# Mutating a minibinder against RNA 3'-terminal-phosphate cyclase

The target is RNA 3'-terminal-phosphate cyclase (ATP) from Chloroflexota.

Target sequence: MAGLKEDSRGELVRVSILSATARLPAHIRERQARRAVQRLEAAGIRCQTPEIVDAPSPGTGTAVFLRAEYESALAGFTGLGARGKPSEAVADEAVDAFLAHHRSGAPIDPHLADQLILPLALTSQPSVFTTSVVTQHLLTNAWVVQQFLDVDIRISGNEGSAGRVVIE

Starting minibinder: SDEVFYFLVSLIKIIVPDPKDKPFRDKMIEVLEQLNNSGKHSPDDLAYLFSLLITIYFAVKKR

Folding the sequences together gives this model.
């Protein structure tokens, strides 16, 4: 695995926020957006004016989606509403995930094998790496990526055990 | 459970509105539906998968 000293993703270019609710009062999506912006500003990060949306859905829902664009990479982070979860926590979930990613200095967290799949699949060269554990997230991530990219991703090892990932 | 799925589908349509991208958007929805119907994914997993789908879209169709 490559080291974390070099930032192959480049500089942060843009942060975009979508704050959305379905069948909930407008103040909820407004509070989510305001909280996300406040958190990013406290971290010294400017963002685009949030998009605040009343989404059409048969049921209730709330989410904050944050997209981080770097010179050579993209990353997305979602906080999702749940029973008993305050609006600010939905925003914090997305922002916390982004800040953890941003502060690592790498395109991906080196301890999360599933985060390697998309960046490696987007290159033209074969990749091989090992993981200490094959997780459901890793298996699902590989399957999802193959639905959109013309790559062959093979994972050897049983779920819960160490494994090897080959991307061609 | 279906409530989260429908909400995330509505967000996909808002984020990917361009008619030229309809086949890609339809595939995104199909993939999310298959994963939701499997019964194996918590709401937090679906949020992660939603972020992945949107990131793939921007990496492949937009930037």
């Amino acid at each position: 695995m490559a080291g974390l000293k070099e930032d192959s993703r480049g500089e942060l270019v843009r942060v975009s926020i979508l704050s959305a609710t379905a069948r909930l009062p407008a103040h909820i999506r407004e509070r989510q957006a305001r909280r996300a912006v406040q958190r990013l500003e406290a971290a010294g990060i400017r963002c685009q004016t949030p998009e605040i949306v009343d989404a059409p859905s048969p049921g209730t829902g709330t989410a904050v989606f944050l997209r981080a664009e770097y010179e050579s990479a993209l990353a997305g982070f979602t906080g999702l509403g749940a029973r008993g979860k305050p609006s600010e926590a939905v925003a914090d979930e997305a922002v916390d995930a982004f800040l953890a990613h941003h502060r690592s200095g790498a395109p991906i967290d080196p301890h999360l094998a599933d985060q390697l799949i998309l960046p490696l699949a987007l290159t033209s060269q074969p990749s091989v790496f090992t993981t200490s554990v094959v997780t459901q997230h890793l298996l699902t991530n590989a399957w999802v990526v193959q639905q959109f990219l013309d790559v062959d991703i093979r994972i050897s090892g049983n779920e819960g055990s160490a494994g090897r990932v080959v991307i061609e | 459970s279906d409530e989260v799925f429908y909400f995330l589908v509505s967000l996909i349509k808002i984020i990917v509105p361009d008619p030229k991208d309809k086949p890609f958007r339809d595939k995104m929805i199909e993939v999310l539906e298959q994963l939701n119907n499997s019964g194996k994914h918590s709401p937090d997993d679906l949020a992660y998968l939603f972020s992945l789908l949107i990131t793939i879209y921007f990496a492949v169709k937009k930037r």

All structures and binding effects here are model predictions, and experiments might show something different.

Round 1. I14L, in the binder's first helix, is predicted to be tolerated, with no real change in binding. Isoleucine rests against target V53 and A55, while leucine keeps A55 and trades V53 for P56. These equally sized hydrophobic side chains seem to suit the patch about equally well, and the starting design remains the incumbent.

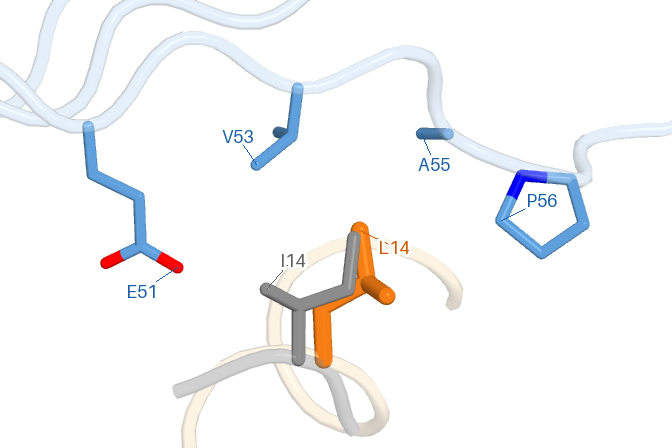
I14L beside target E51, V53, A55 and P56, with the old side chain in gray, the new one in orange and target residues in blue. Throughout, dashed lines are the polar contacts of just the one model drawn; some don't hold up in repeat predictions, and the text doesn't count them.

Round 2. A59E, late in the third helix, is predicted to improve binding. Alanine touches only target L122. Glutamate keeps that contact, lies against target L74 and hydrogen bonds to its backbone. Binder F58 also gains L74, while binder L35 loses target T140. The likely benefit is a side chain that can both pack among leucines and accept a backbone hydrogen bond. A59E joins the incumbent.

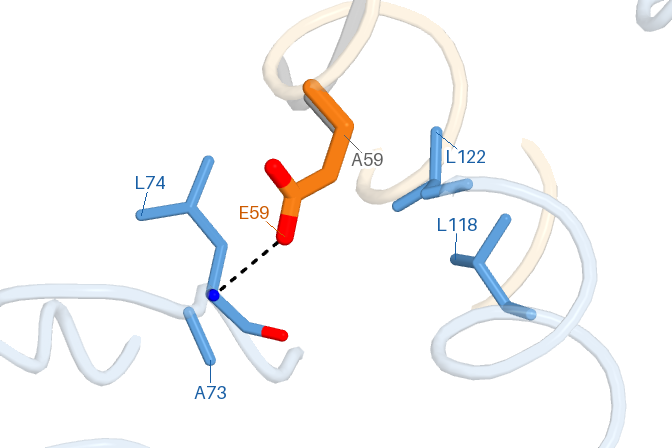
A59E with target A73, L74, L118 and L122.

Round 3. With N36H in the second helix, predicted binding stays about level. Neither asparagine nor histidine makes steady contact with the target, which may explain the indifference. Binder F7 and F58 lose their respective contacts with target L80 and L74 at no evident cost. The incumbent keeps N36.

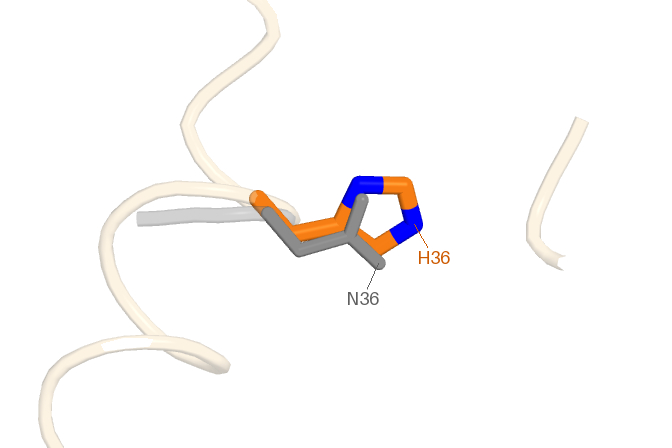
N36H, with no target residue near enough to be drawn.

Round 4. F50A, in the third helix, is predicted to be tolerated, leaving binding about the same. Phenylalanine packs against target F65 and T78, and alanine reaches neither. Binder F7 and A47 also lose target L80, but binder L11 picks up target L18 and A20, and binder S10 bonds to the backbone of target P56. That rearrangement may offset the missing ring. F50 stays.

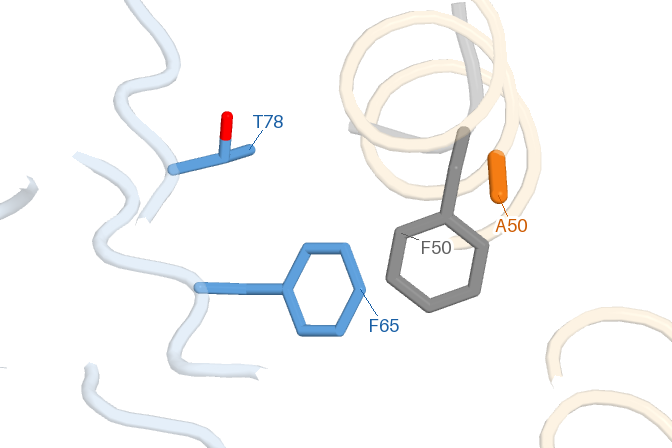
F50A with target F65 and T78.

Round 5. P17G, in the loop after the first helix, is predicted to boost binding. Neither residue has a steady target contact, and the only change elsewhere is that binder E3 stops packing against target G59, so the contacts do not explain the gain. Perhaps a more flexible loop lets the helices settle better. G17 is carried forward.

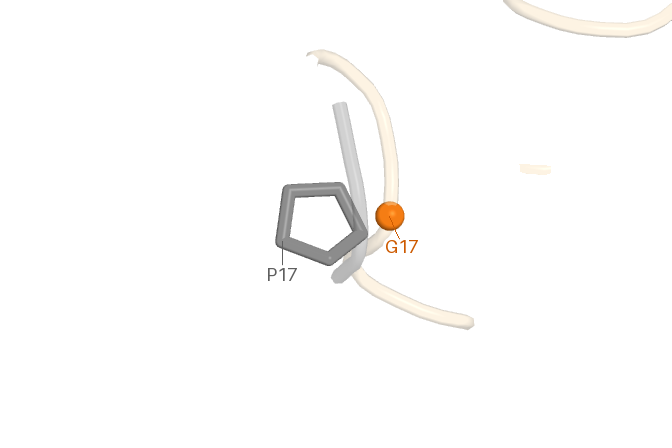
P17G, which has no target residue close enough to show.

Round 6. The second-helix mutation M28S is predicted to impair binding severely. Methionine lies against target F148, a ring that binder F24, L53 and I56 also touch. With serine, no reliable bound arrangement emerges, so there are no new contacts to compare. A small polar residue plausibly leaves a hole in this hydrophobic cluster. The incumbent keeps M28.

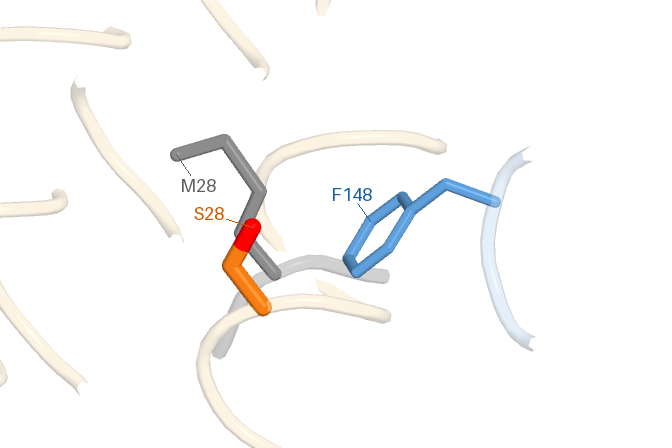
M28S next to target F148.

Round 7. S51F, midway along the third helix, is predicted to diminish binding. Serine sits against target G76 and hydrogen bonds to both the backbone and side chain of target T78. Phenylalanine keeps G76 and reaches target F65, L66 and R67, but cannot make those bonds. The first helix also repacks, with binder L11 gaining contacts as F7 and I15 lose some. A small hydroxyl appears to suit this strand better than a broad ring, and S51 is retained.

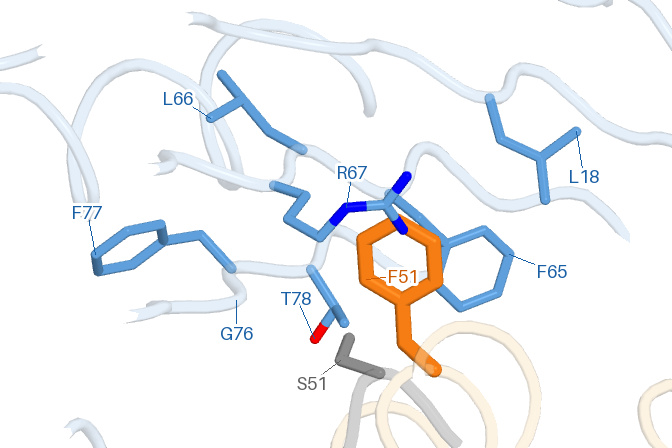
S51F among target L18, F65, L66, R67, G76, F77 and T78.

Round 8. Predicted binding is sharply diminished by S10F in the first helix. Serine nestles against S57 in a target loop, whereas the phenylalanine variant cannot be placed on the target with confidence. The ring may simply be too large for the space beside that loop. The incumbent is unchanged.

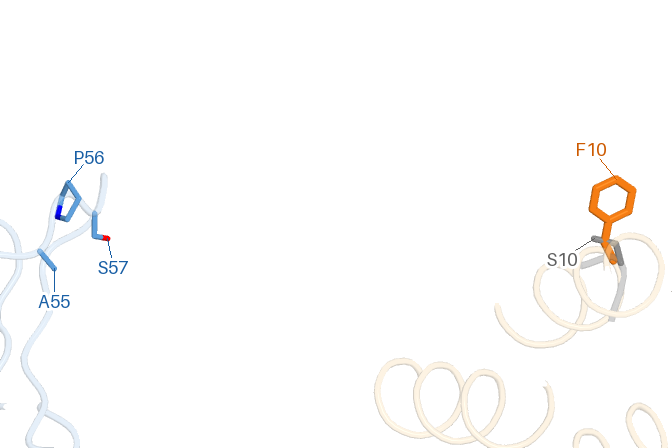
S10F alongside target A55, P56 and S57.

Round 9. Y48S, in the third helix, is predicted to be advantageous. Tyrosine hydrogen bonds to target D114 and N141 and leans on H137. Serine has no steady target contact, though binder L52 now reaches target L118. One possible reading is that the bulky tyrosine holds the helix slightly off the surface, costing more than its hydrogen bonds repay. S48 enters the incumbent alongside G17 and E59.

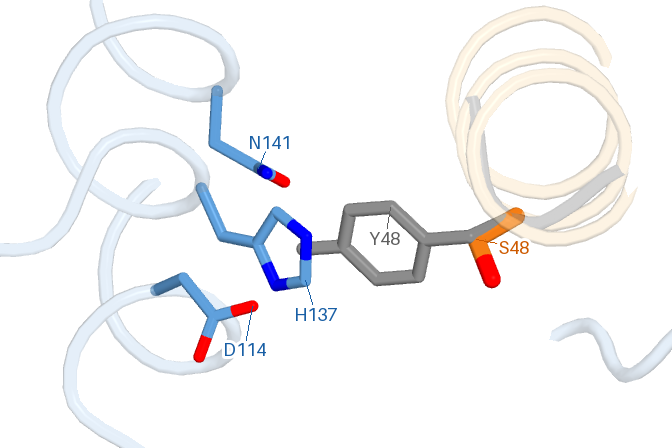
Y48S with target D114, H137 and N141.

Round 10. P43K, at the start of the third helix, is predicted to have essentially no effect on binding. Proline and lysine both merely graze target L80, and binder S51 stops packing against target G76. The position seems too peripheral for the added charge to matter, so P43 remains.

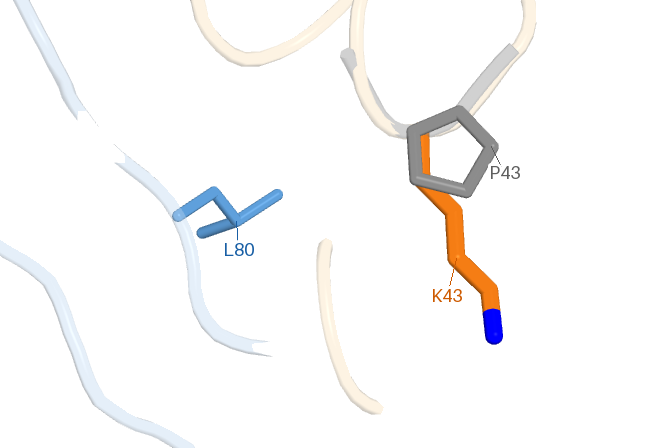
P43K near target L80.

Round 11. H41F, in the loop before the third helix, is predicted to be very damaging. Histidine rests on target T140, and phenylalanine touches both T140 and Q136. Farther along the binder, however, A47 loses target L80, S51 loses its bond to the backbone of target T78, and L52 loses target L118. Histidine's particular shape and polarity may help seat the third helix. The mutation is dropped.

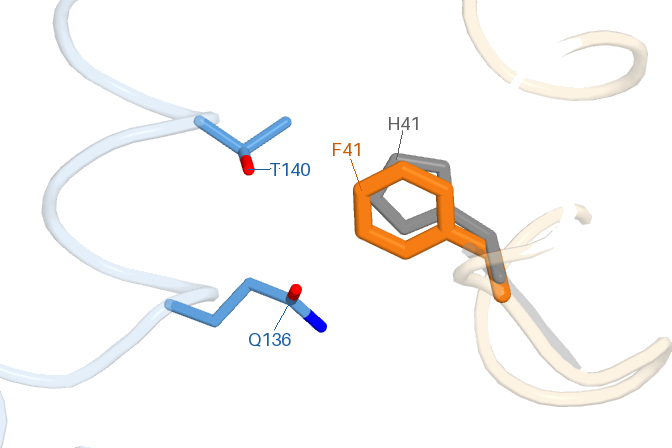
H41F beside target Q136 and T140.

Round 12. In the second helix, V31A is predicted to impair binding greatly. Valine fits against target W143, V144, Q147 and F148, and alanine holds none of them steadily. Binder L35 also loses W143, while binder H41 and L49 lose target T140, with L49 shifting to V144. The branched hydrophobic side chain probably anchors the binder on this target helix. V31 stays.

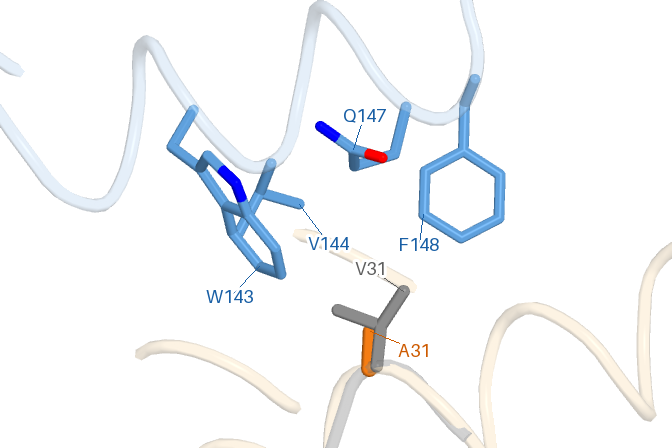
V31A facing target W143, V144, Q147 and F148.

Round 13. E59R is predicted to diminish binding drastically. Arginine still packs against target L74 and L122, but the hydrogen bond to the L74 backbone disappears, and binder R63 loses L122. Arginine's side chain donates hydrogen bonds where glutamate's accepts them, and its length and positive charge may also fit poorly here. The incumbent keeps E59.

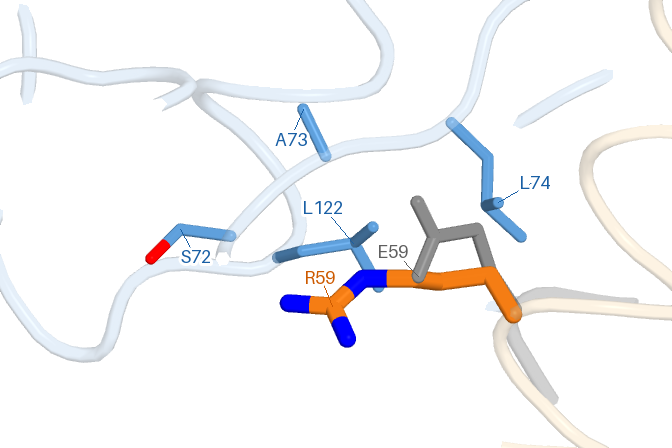
E59R with target S72, A73, L74 and L122.

Round 14. For H41S, the prediction is severely impaired binding. Histidine contacts target T140, but with serine the complex has no dependable structure to inspect. Taken with round 11, this suggests that neither an aromatic ring nor a polar group is enough alone, and histidine offers both. H41 is kept.

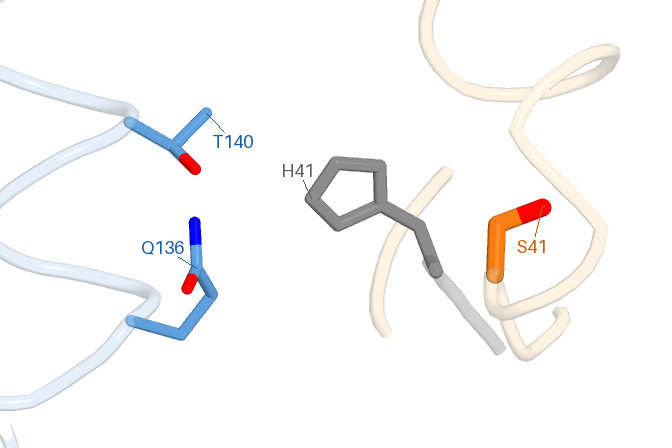
H41S next to target Q136 and T140.

Round 15. E59A, which restores the starting residue, is predicted to be damaging. Alanine retains target L122 but gives up both the packing and the hydrogen bond at target L74, while binder L53 gains target V144. This supports the reading of round 2. The setback is smaller than with arginine, which hints that arginine brings a penalty beyond the lost bond. E59 stays in place.

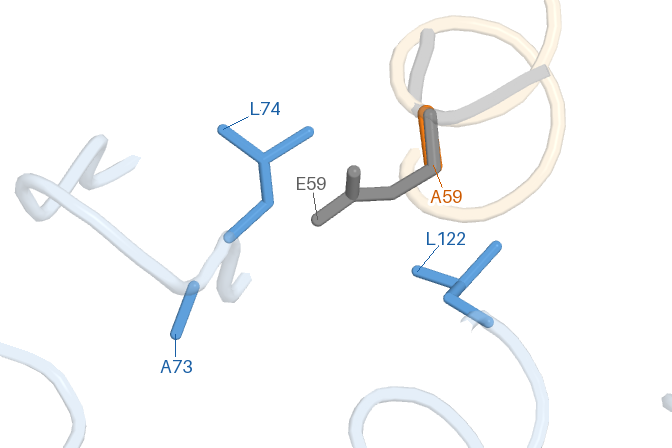
E59A with target A73, L74 and L122.

Round 16. K27R, in the second helix, is predicted to be tolerated, with neither gain nor loss. Both residues lie against target F148 and hydrogen bond to target Q147, lysine through that residue's backbone and arginine through its side chain. Binder L53 gains target V144. Either long, positive residue seems able to do the job, and the incumbent keeps lysine.

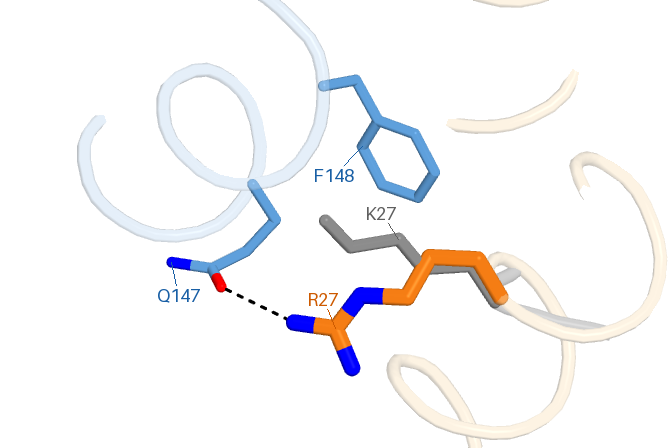
K27R beside target Q147 and F148.

Round 17. Predicted binding holds steady with Y6T in the first helix. Tyrosine and threonine both pack against target P58, so this loop contact apparently does not need an aromatic ring. The incumbent retains Y6.

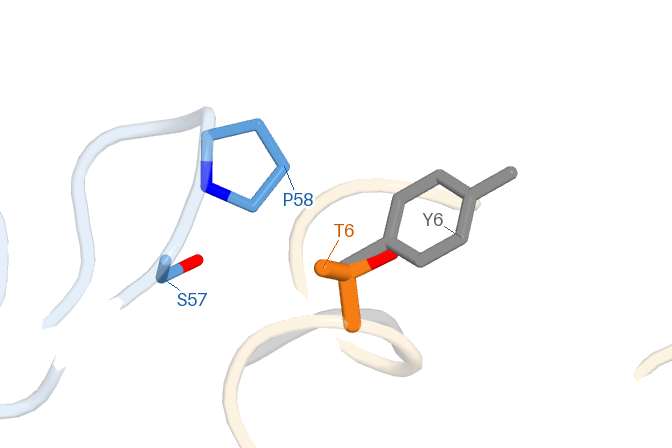
Y6T with target S57 and P58.

The best design overall carries P17G, Y48S and A59E, and it is predicted to bind far better than the starting minibinder.

Final sequence: SDEVFYFLVSLIKIIVGDPKDKPFRDKMIEVLEQLNNSGKHSPDDLASLFSLLITIYFEVKKR

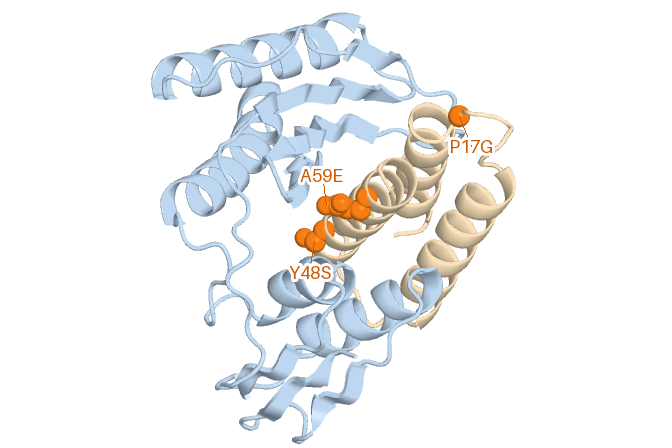
The whole final complex, with the target in pale blue, the binder in pale orange and the side chains that differ from the start as orange spheres.

For this target, the predictions favor hydrophobic cover on the helix bearing W143, V144 and F148, where binder V31 and M28 both resist shrinking. They also favor specific polar residues on the binder: glutamate at 59 to meet the backbone of target L74, serine at 51 to bond with target T78, and histidine at 41 against target T140. Binder F7, T55 and I56 also make broad contact in the modelled complex, though no mutation tests them.

Elsewhere on the binder, the predictions prefer serine to tyrosine at 48 and glycine to proline at 17, although neither preferred residue steadily touches the target. Positions 6, 14, 27, 36, 43 and 50 accept the substitutions tried. The changes to avoid are bulky rings at 10 and 51, small side chains at 28 and 31, phenylalanine or serine at 41, and alanine or especially arginine at 59.